# Nanobody design against a Sphingobacteriaceae antibiotic biosynthesis monooxygenase

Target sequence: MMIRLVKMEFEEDKVALFSSIFEKVKPMILKMDGCVDVNLHQDIKNSNIFFTISHWENEAALNVYRDSELFIKTWKKVKPLFKNKAEAWSLSS

Starting nanobody (numbered sequentially, not by an antibody scheme): QVQLQESGGGLVQSGGSLRLSCAASRNISRLAKSGWYRQAPGNQRELVASIQKSGIESYVDSVKGRFTISRDIAENTVYLQMNSLNPEDTAVYYCKGVELLNGVITKYWGKGTQVTVSS

Structure prediction before any mutation:
């Protein structure tokens, strides 16, 4: 089992666009085999900083998602919106 | 701990229908995800259908339009309605439950029920 944490910092005028993209994509991610949940969290003090926190049955399931057409197309839309490079961690629980 | 018990399997002719039931020993409304997997001889166990706590359903392409997953929260039971069965659906069907509690994932499996579709 594992937790995937992704930190993203957006240009201020791109925050609403990202939020819209995530809401559309979340149900699709949740359908992936081995995805248990995925949630978006916004920093209280710096509103252009977001974290996704997701739970996966194992690393193999996460890797299938990250190699999927869903992920590749989503990341292509989201990456140009970043102010700074995204950071990610795969954590044991 | 959650115990899962499948029932409803059996022998059926091609074109027929079966309804599988998975009775849970505890409240299924707390499961983050429930699903049905199947394993034919010589193959790996594969996902057939899943249903999330939110109600989002997912199906493998080979069963779309023929199989329906559902839940009865009051009866603590997950169902798989299988219509238009063909011999390639022959397998042992397993119920799976996934619980997420305080950041910890626990997986539960039933013992399986045999489905045999004759031509």
């Amino acid at each position: 089992m594992m937790i995937r944490l992704v930190k993203m910092e957006f240009e201020e005028d791109k925050v609403a666009l990202f939020s819209s993209i995530f809401e559309k994509v979340k149900p699709m991610i949740l359908k992936m085999d081995g995805c248990v949940d995925v949630n978006l969290h916004q920093d209280i003090k710096n509103s252009n900083i977001f974290f996704t926190i997701s739970h996966w049955e194992n690393e193999a399931a996460l890797n299938v998602y990250r190699d999927s057409e869903l992920f590749i197309k989503t990341w292509k839309k989201v990456k140009p919106l970043f102010k700074n490079k995204a950071e990610a961690w795969s954590l044991s629980s | 701990q959650v115990q899962l018990q499948e029932s409803g399997g059996g022998l059926v002719q091609s074109g027929g229908s079966l309804r599988l039931s998975c009775a849970a020993s505890r409240n299924i409304s707390r499961l983050a995800k429930s699903g049905w997997y199947r394993q034919a001889p010589g193959n790996q166990r594969e996902l057939v259908a899943s249903i999330q706590k939110s109600g989002i359903e997912s199906y493998v392409d080979s069963v779309k339009g023929r199989f329906t997953i559902s839940r009865d929260i009051a009866e603590n039971t997950v169902y798989l309605q299988m219509n238009s069965l063909n011999p390639e659906d022959t397998a042992v069907y397993y119920c799976k439950g996934v619980e997420l509690l305080n950041g910890v994932i626990t997986k539960y499996w039933g013992k399986g029920t045999q489905v045999t579709v004759s031509s």

All structures and binding effects described here were predicted by computation, not measured.

## 1. K33Y + V98I

The starting nanobody was the first template, meaning the best design so far. Its K33, in CDR1, hydrogen-bonded to the backbone of target L30, M32 and C35, while V98, in CDR3, lay against target V36.

The mutant underperformed the template in silico by a wide margin and could not be placed reliably on the target. Tyrosine cannot reproduce the way a lysine amine donates to several carbonyls at once, a plausible cause, although V98I may have contributed.

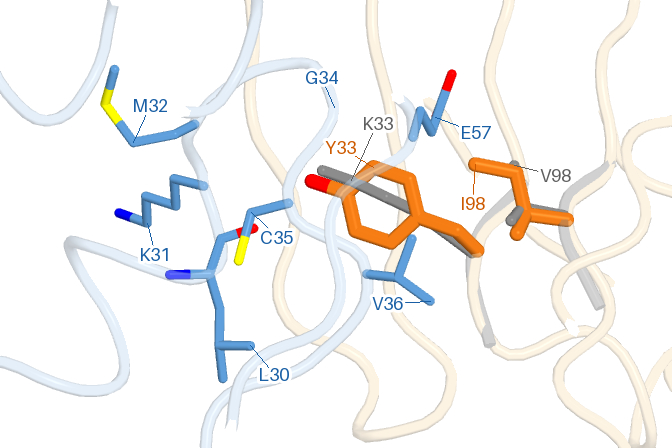
K33Y + V98I laid onto the template's pose near target L30, M32, C35 and V36, with old side chains gray, new ones orange and target residues blue. Only one of the repeated predictions is pictured each time, with dashes for its possible hydrogen bonds; only those that persist from model to model count as bonds in the text.

## 2. I56L + K107L

In CDR2, I56 rested on P27 and K31 of a target helix. In CDR3, K107 lay against target E57.

This mutant outperformed in silico and became the template. Both leucines kept their predecessors' partners, so the contacts do not explain the gain. K107 had shown no salt bridge with target E57, which may be why its charge was dispensable.

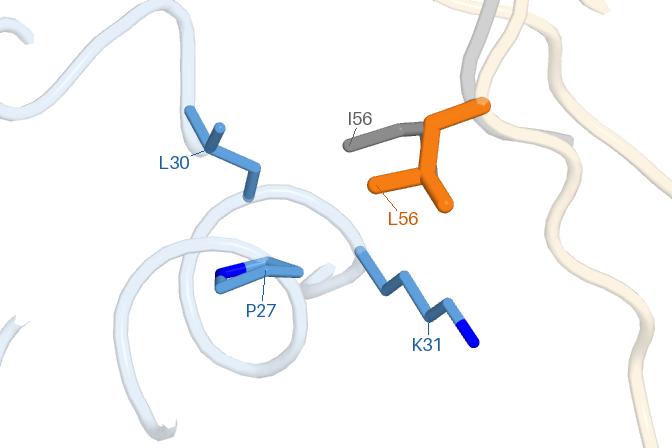
I56L beside target P27, L30 and K31.

## 3. L56I + G103I

Binder L56, which touched target P27 and K31, was returned to isoleucine. G103, in CDR3, only grazed target H55 and S93.

The pair underperformed in silico. I56 met the same helix residues, while I103 reached target I3 and hydrogen-bonded through its backbone to target S93. Added contacts were therefore not enough. A β-branched residue may strain the loop at 103, or the reversion at 56 may have been costly.

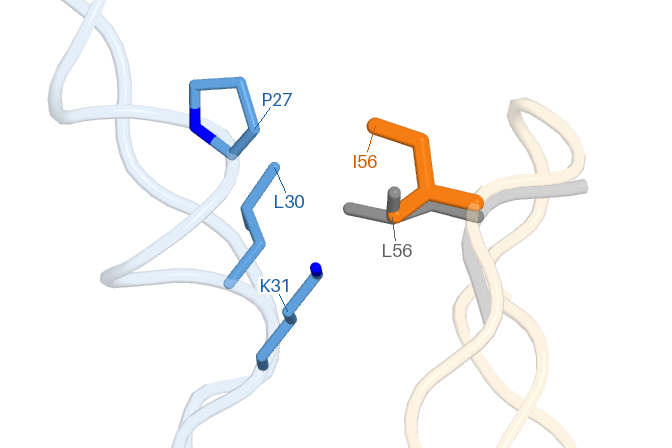
L56I beside target P27, L30 and K31.

## 4. A32L + L100S

A32, in CDR1, made only marginal contact with target V36. L100, in CDR3, covered target V36, D37 and H55.

In silico, the mutant underperformed heavily. L32 remained marginal, and S100 held no consistent contact with the target. Serine is probably too short and polar to cover this strand surface, making the loss of L100 the likelier cause.

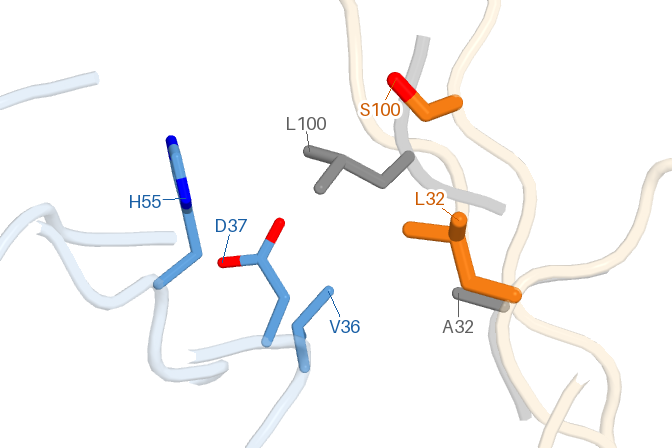
L100S + A32L with target V36, D37 and H55.

## 5. E57T + L107A

The binder's own E57, in CDR2, brushed target K31. Binder L107 lay against the target's E57.

These substitutions underperformed in silico. T57 still only brushed target K31, and A107 scarcely reached target M1 and E57. Position 107 may need a longer side chain, though removing an acid near a target lysine could also have mattered.

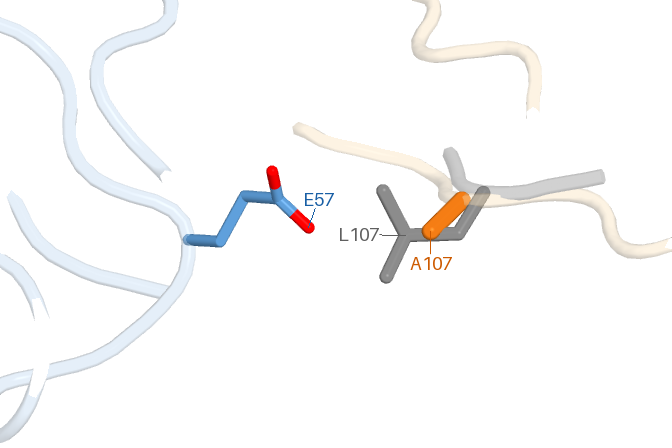
L107A beside target E57.

## 6. L56R + S58D

Both positions lie in CDR2, where L56 touched target P27 and K31, and S58 touched target K31.

The mutant underperformed the template badly in silico. R56 kept only target P27, D58 touched target K31 without forming a salt bridge, and binder Q52 lost its hydrogen bond to the target L30 backbone. Charged groups may suit this patch poorly, since it offers a proline ring and the hydrocarbon stem of a lysine.

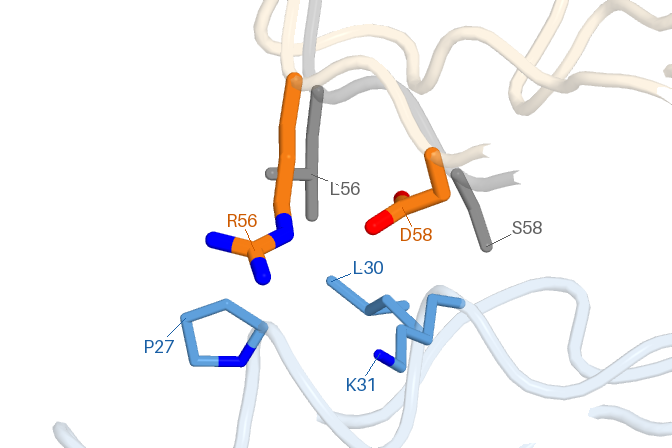
L56R + S58D with target P27, L30 and K31.

## 7. S58N + I105T

Binder S58 sat against target K31. I105, in CDR3, contacted target M1, V36, H55 and W56.

The result was roughly level with the template in silico, and neither substitution was kept. N58 added a hydrogen bond to the target K31 backbone, and binder Q52 switched its backbone partner from target L30 to P27. T105 retained only target M1 and V36. A gain may have offset a loss, or both changes may have mattered little.

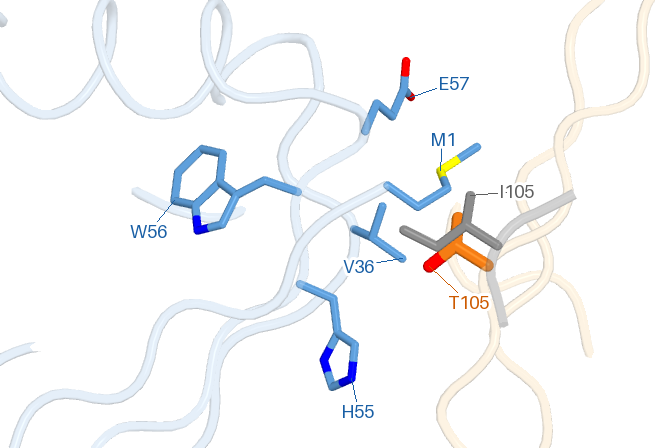
I105T with target M1, V36, H55, W56 and E57.

## 8. K33S + S58K

Binder K33 donated hydrogen bonds to the backbone of target L30, M32 and C35, and S58 adjoined target K31.

The mutant underperformed severely in silico, with no dependable binding pose. Serine is probably too short to reach the carbonyls that lysine engaged. K58 could also have been repelled by target K31.

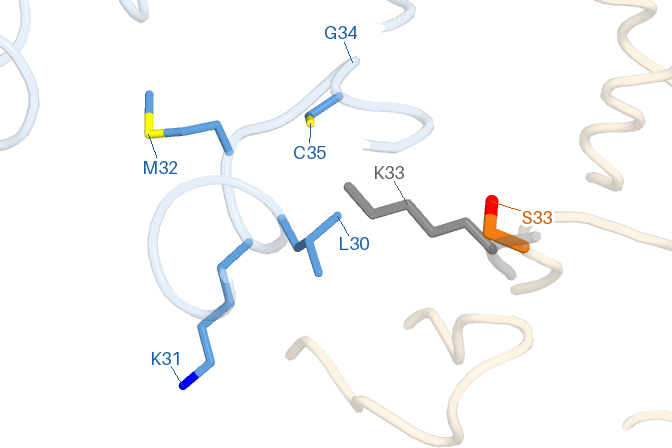
K33S near target L30, M32 and C35.

## 9. S58G + I105V

These substitutions shortened S58, next to target K31, and I105, which touched target M1, V36, H55 and W56.

In silico the mutant about matched the template, which was retained. G58 hardly reached target K31, and V105 kept only target M1 and V36. Together with I105T, this suggests that the reach of position 105 to target H55 and W56 was not essential.

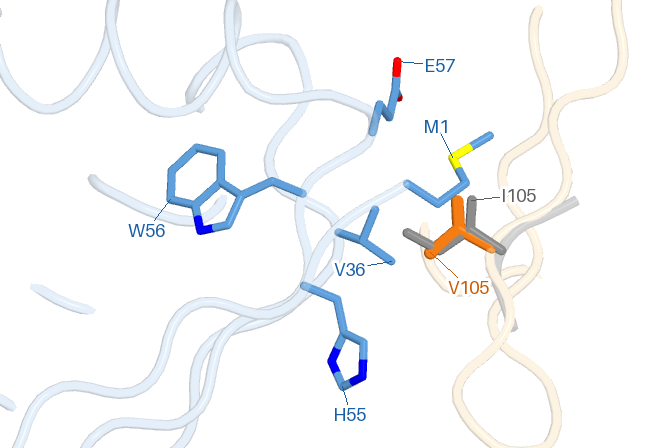
I105V with target M1, V36, H55, W56 and E57.

## 10. A32Q + L100I

Binder A32 lay at the fringe of target V36, while L100 spanned target V36, D37 and H55.

The combination underperformed in silico. Q32 made fuller contact with target V36, and I100 kept target V36 and H55 but lost D37. Leucine's shape may fit here better than its isomer's. However, both mutants at 100 also enlarged A32, so crowding at 32 remains an alternative explanation.

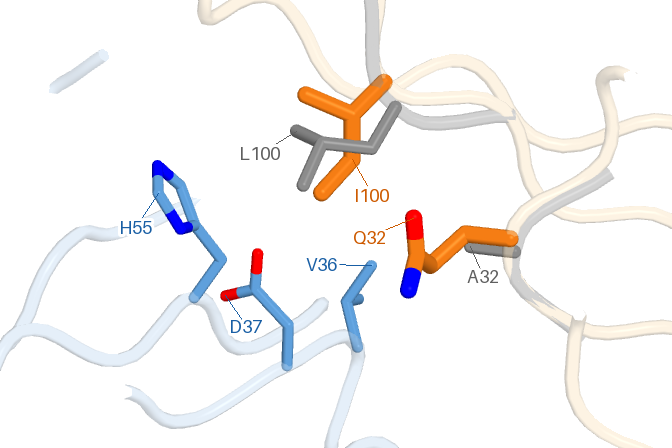
L100I + A32Q with target V36, D37 and H55.

## 11. Q52I + L56Y

Q52, in CDR2, leaned on target L30 and hydrogen-bonded to its backbone. Binder L56 rested on target P27 and K31.

The template held, as this mutant underperformed in silico. I52 still touched target L30, but its nonpolar side chain could not supply the hydrogen bond. Y56 kept leucine's partners. The lost bond is a plausible cause, as is the bulk of the ring.

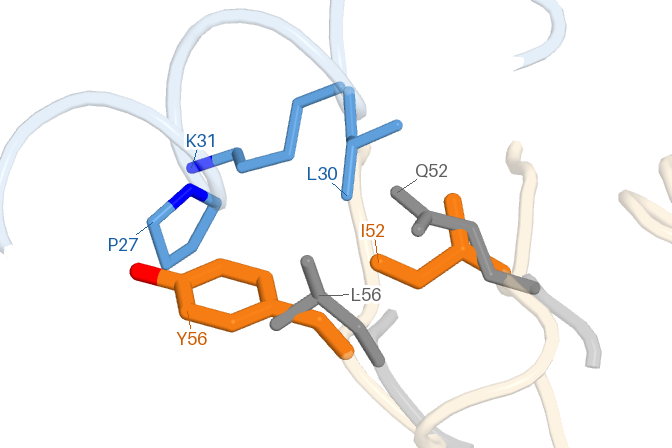
L56Y + Q52I with target P27, L30 and K31.

## 12. S58A + G103N

Binder S58 touched target K31, and G103 only skimmed target H55 and S93.

The mutant outperformed the template in silico and replaced it. A58 kept the contact with target K31. N103 lay against target I3, hydrogen-bonded to target H55 and made a backbone hydrogen bond to target S93. Isoleucine at 103 had offered the same contacts except the H55 bond, so that bond may explain the gain. Asparagine also adopts glycine-like turns readily, and a contribution from S58A cannot be excluded.

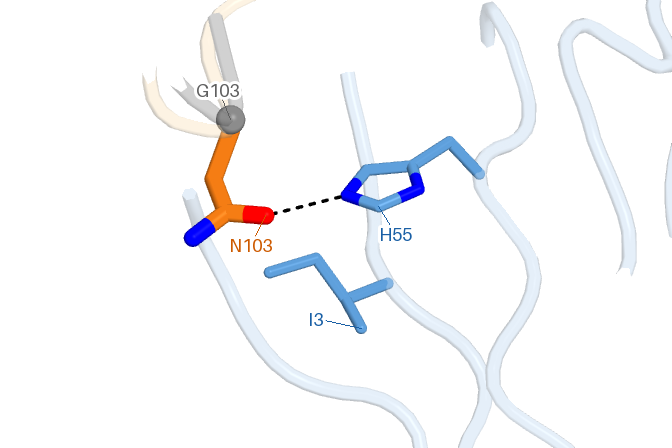
G103N with target I3 and H55.

## 13. K33Q + L56D

Binder K33 engaged the backbone of target L30, M32 and C35. In the new template, L56 touched target P27, L30 and K31.

This pair underperformed drastically in silico, and its position on the target was uncertain. Glutamine can donate hydrogen bonds but lacks lysine's charge and reach. Aspartate at 56 would also put a charge against largely nonpolar groups, so either substitution could have been responsible.

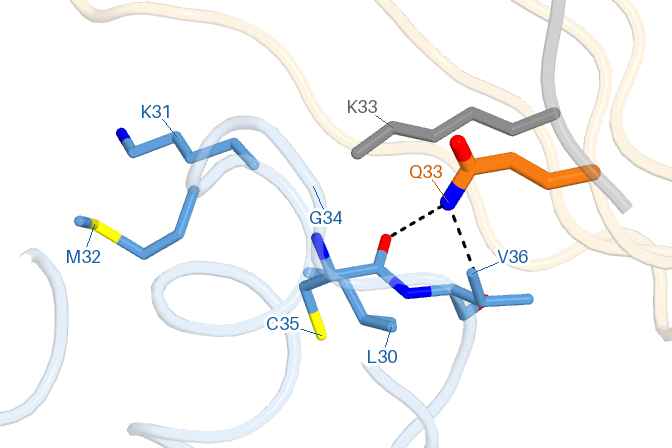
K33Q near target L30, M32, C35 and V36.

## 14. K33R + L56F

Here K33, bonded to the target's L30, M32 and C35 backbone, was exchanged for another basic residue. L56, on target P27, L30 and K31, became aromatic.

In silico, the mutant underperformed by a large margin. R33 bonded only to the target C35 backbone, F56 lost target K31, and framework Y37 no longer lay against target D33. Positive charge alone seems insufficient at 33, perhaps because a flat guanidinium fits poorly where a compact amine sat. F56 may have added to the loss.

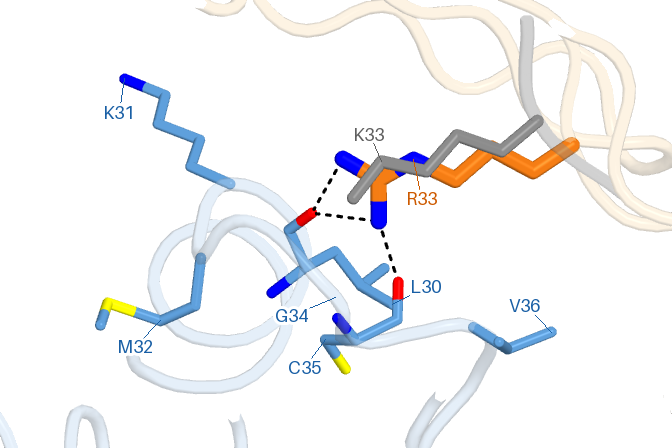
K33R near target L30, M32, C35 and V36.

## 15. Q52H + L56V

Binder Q52 touched target L30 and hydrogen-bonded to its backbone, while L56 covered target P27, L30 and K31.

The mutant strongly outperformed in silico and became the template. H52 stayed against target L30 but now hydrogen-bonded to the target's V36 backbone and to D37. The smaller V56 kept all of leucine's partners. Histidine's link between the target's helix and strand is the likelier source of the gain, although the substitutions were not tested separately.

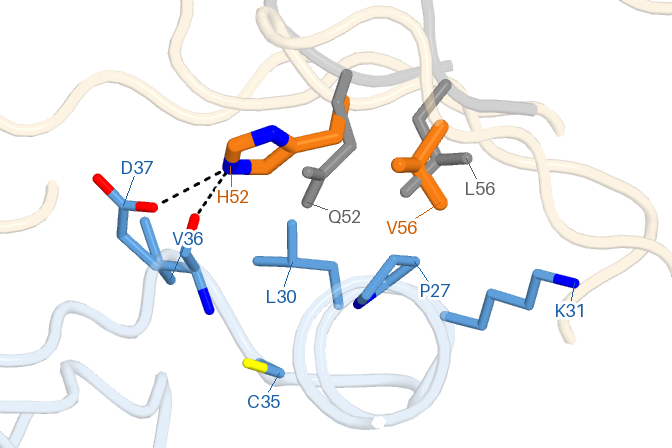
L56V + Q52H with target P27, L30, K31, V36 and D37.

## 16. K33I + H52M

Binder K33 bonded to the backbone of target L30, M32 and C35. H52 touched target L30 and bonded to target D37 and the V36 backbone.

The mutant underperformed sharply in silico, and no trustworthy pose emerged. Neither new side chain can donate a hydrogen bond, so the pair probably removed the polar core of the interface.

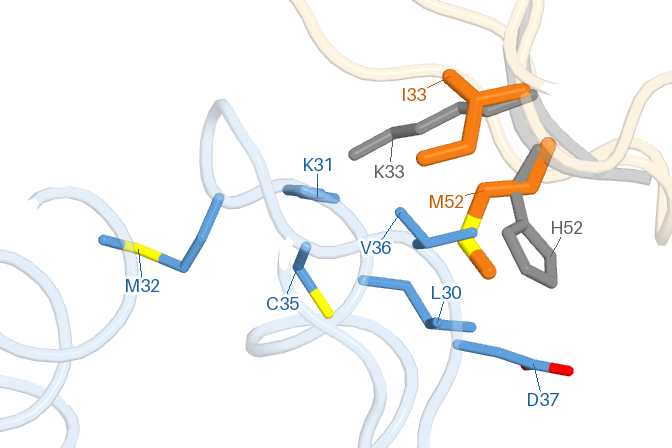
H52M + K33I laid onto the template's pose near target L30, M32, C35, V36 and D37.

## 17. K33I + V56L

Binder K33, with its bonds to the target L30, M32 and C35 backbone, again became isoleucine. V56, on target P27, L30 and K31, reverted to leucine.

A large in silico underperformance followed. I33 only grazed target C35 and V36, whereas L56 kept valine's partners. Elsewhere, binder Y37 lost its packing against target D33, H52 its bond to target D37, and N103 its contact with target I3. Since leucine had served at 56 in earlier templates, K33I probably loosened the wider interface.

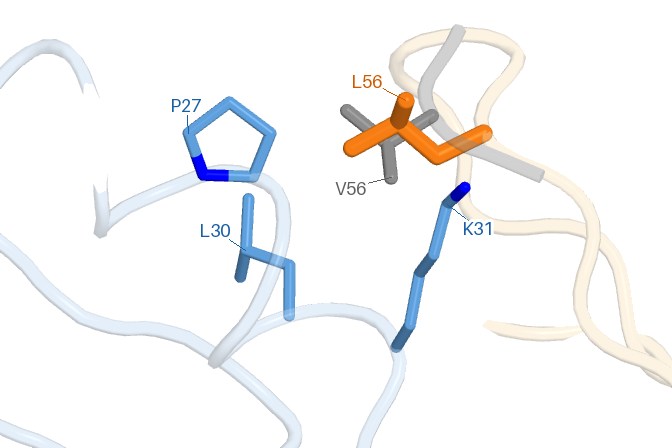
V56L beside target P27, L30 and K31.

## Final design and what the target favors

The best design was mutant 15: QVQLQESGGGLVQSGGSLRLSCAASRNISRLAKSGWYRQAPGNQRELVASIHKSGVEAYVDSVKGRFTISRDIAENTVYLQMNSLNPEDTAVYYCKGVELLNNVITLYWGKGTQVTVSS

It carried Q52H + I56V + S58A + G103N + K107L, had a confidently predicted interface, and far outperformed the starting nanobody in silico.

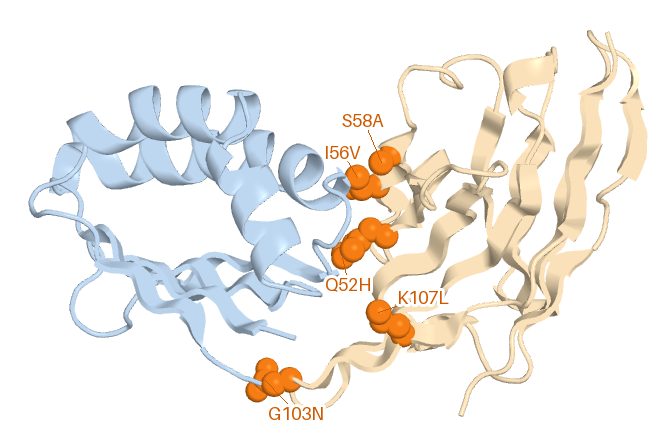
The final complex, with the target pale blue, the binder pale orange and side chains that differ from the start as orange spheres.

The predictions favor lysine at binder position 33, bonding to the target backbone at L30, M32 and C35. Every mutant that replaced it, even with arginine, underperformed heavily, although each carried a second substitution. They also favor polar side chains that find specific partners: H52 with target D37 and the V36 backbone, and N103 with target H55.

Around these, the modelled interface favors aliphatic residues: valine or leucine at 56 on the target helix, a small residue such as A58 beside target K31, V98 and L100 over target V36, and L107 against target E57. Position 105 appeared to tolerate smaller side chains. Binder Y37 and L47 on target D33, and the salt bridges from K53 to target D37 and K96 to target E57, completed the interface but were never varied.

On this paired evidence, the predictions argue against replacing K33, putting nonpolar residues at 52, adding charge at 56 or 58, placing aromatic rings at 56, enlarging A32, replacing L100, or shortening 107 to alanine.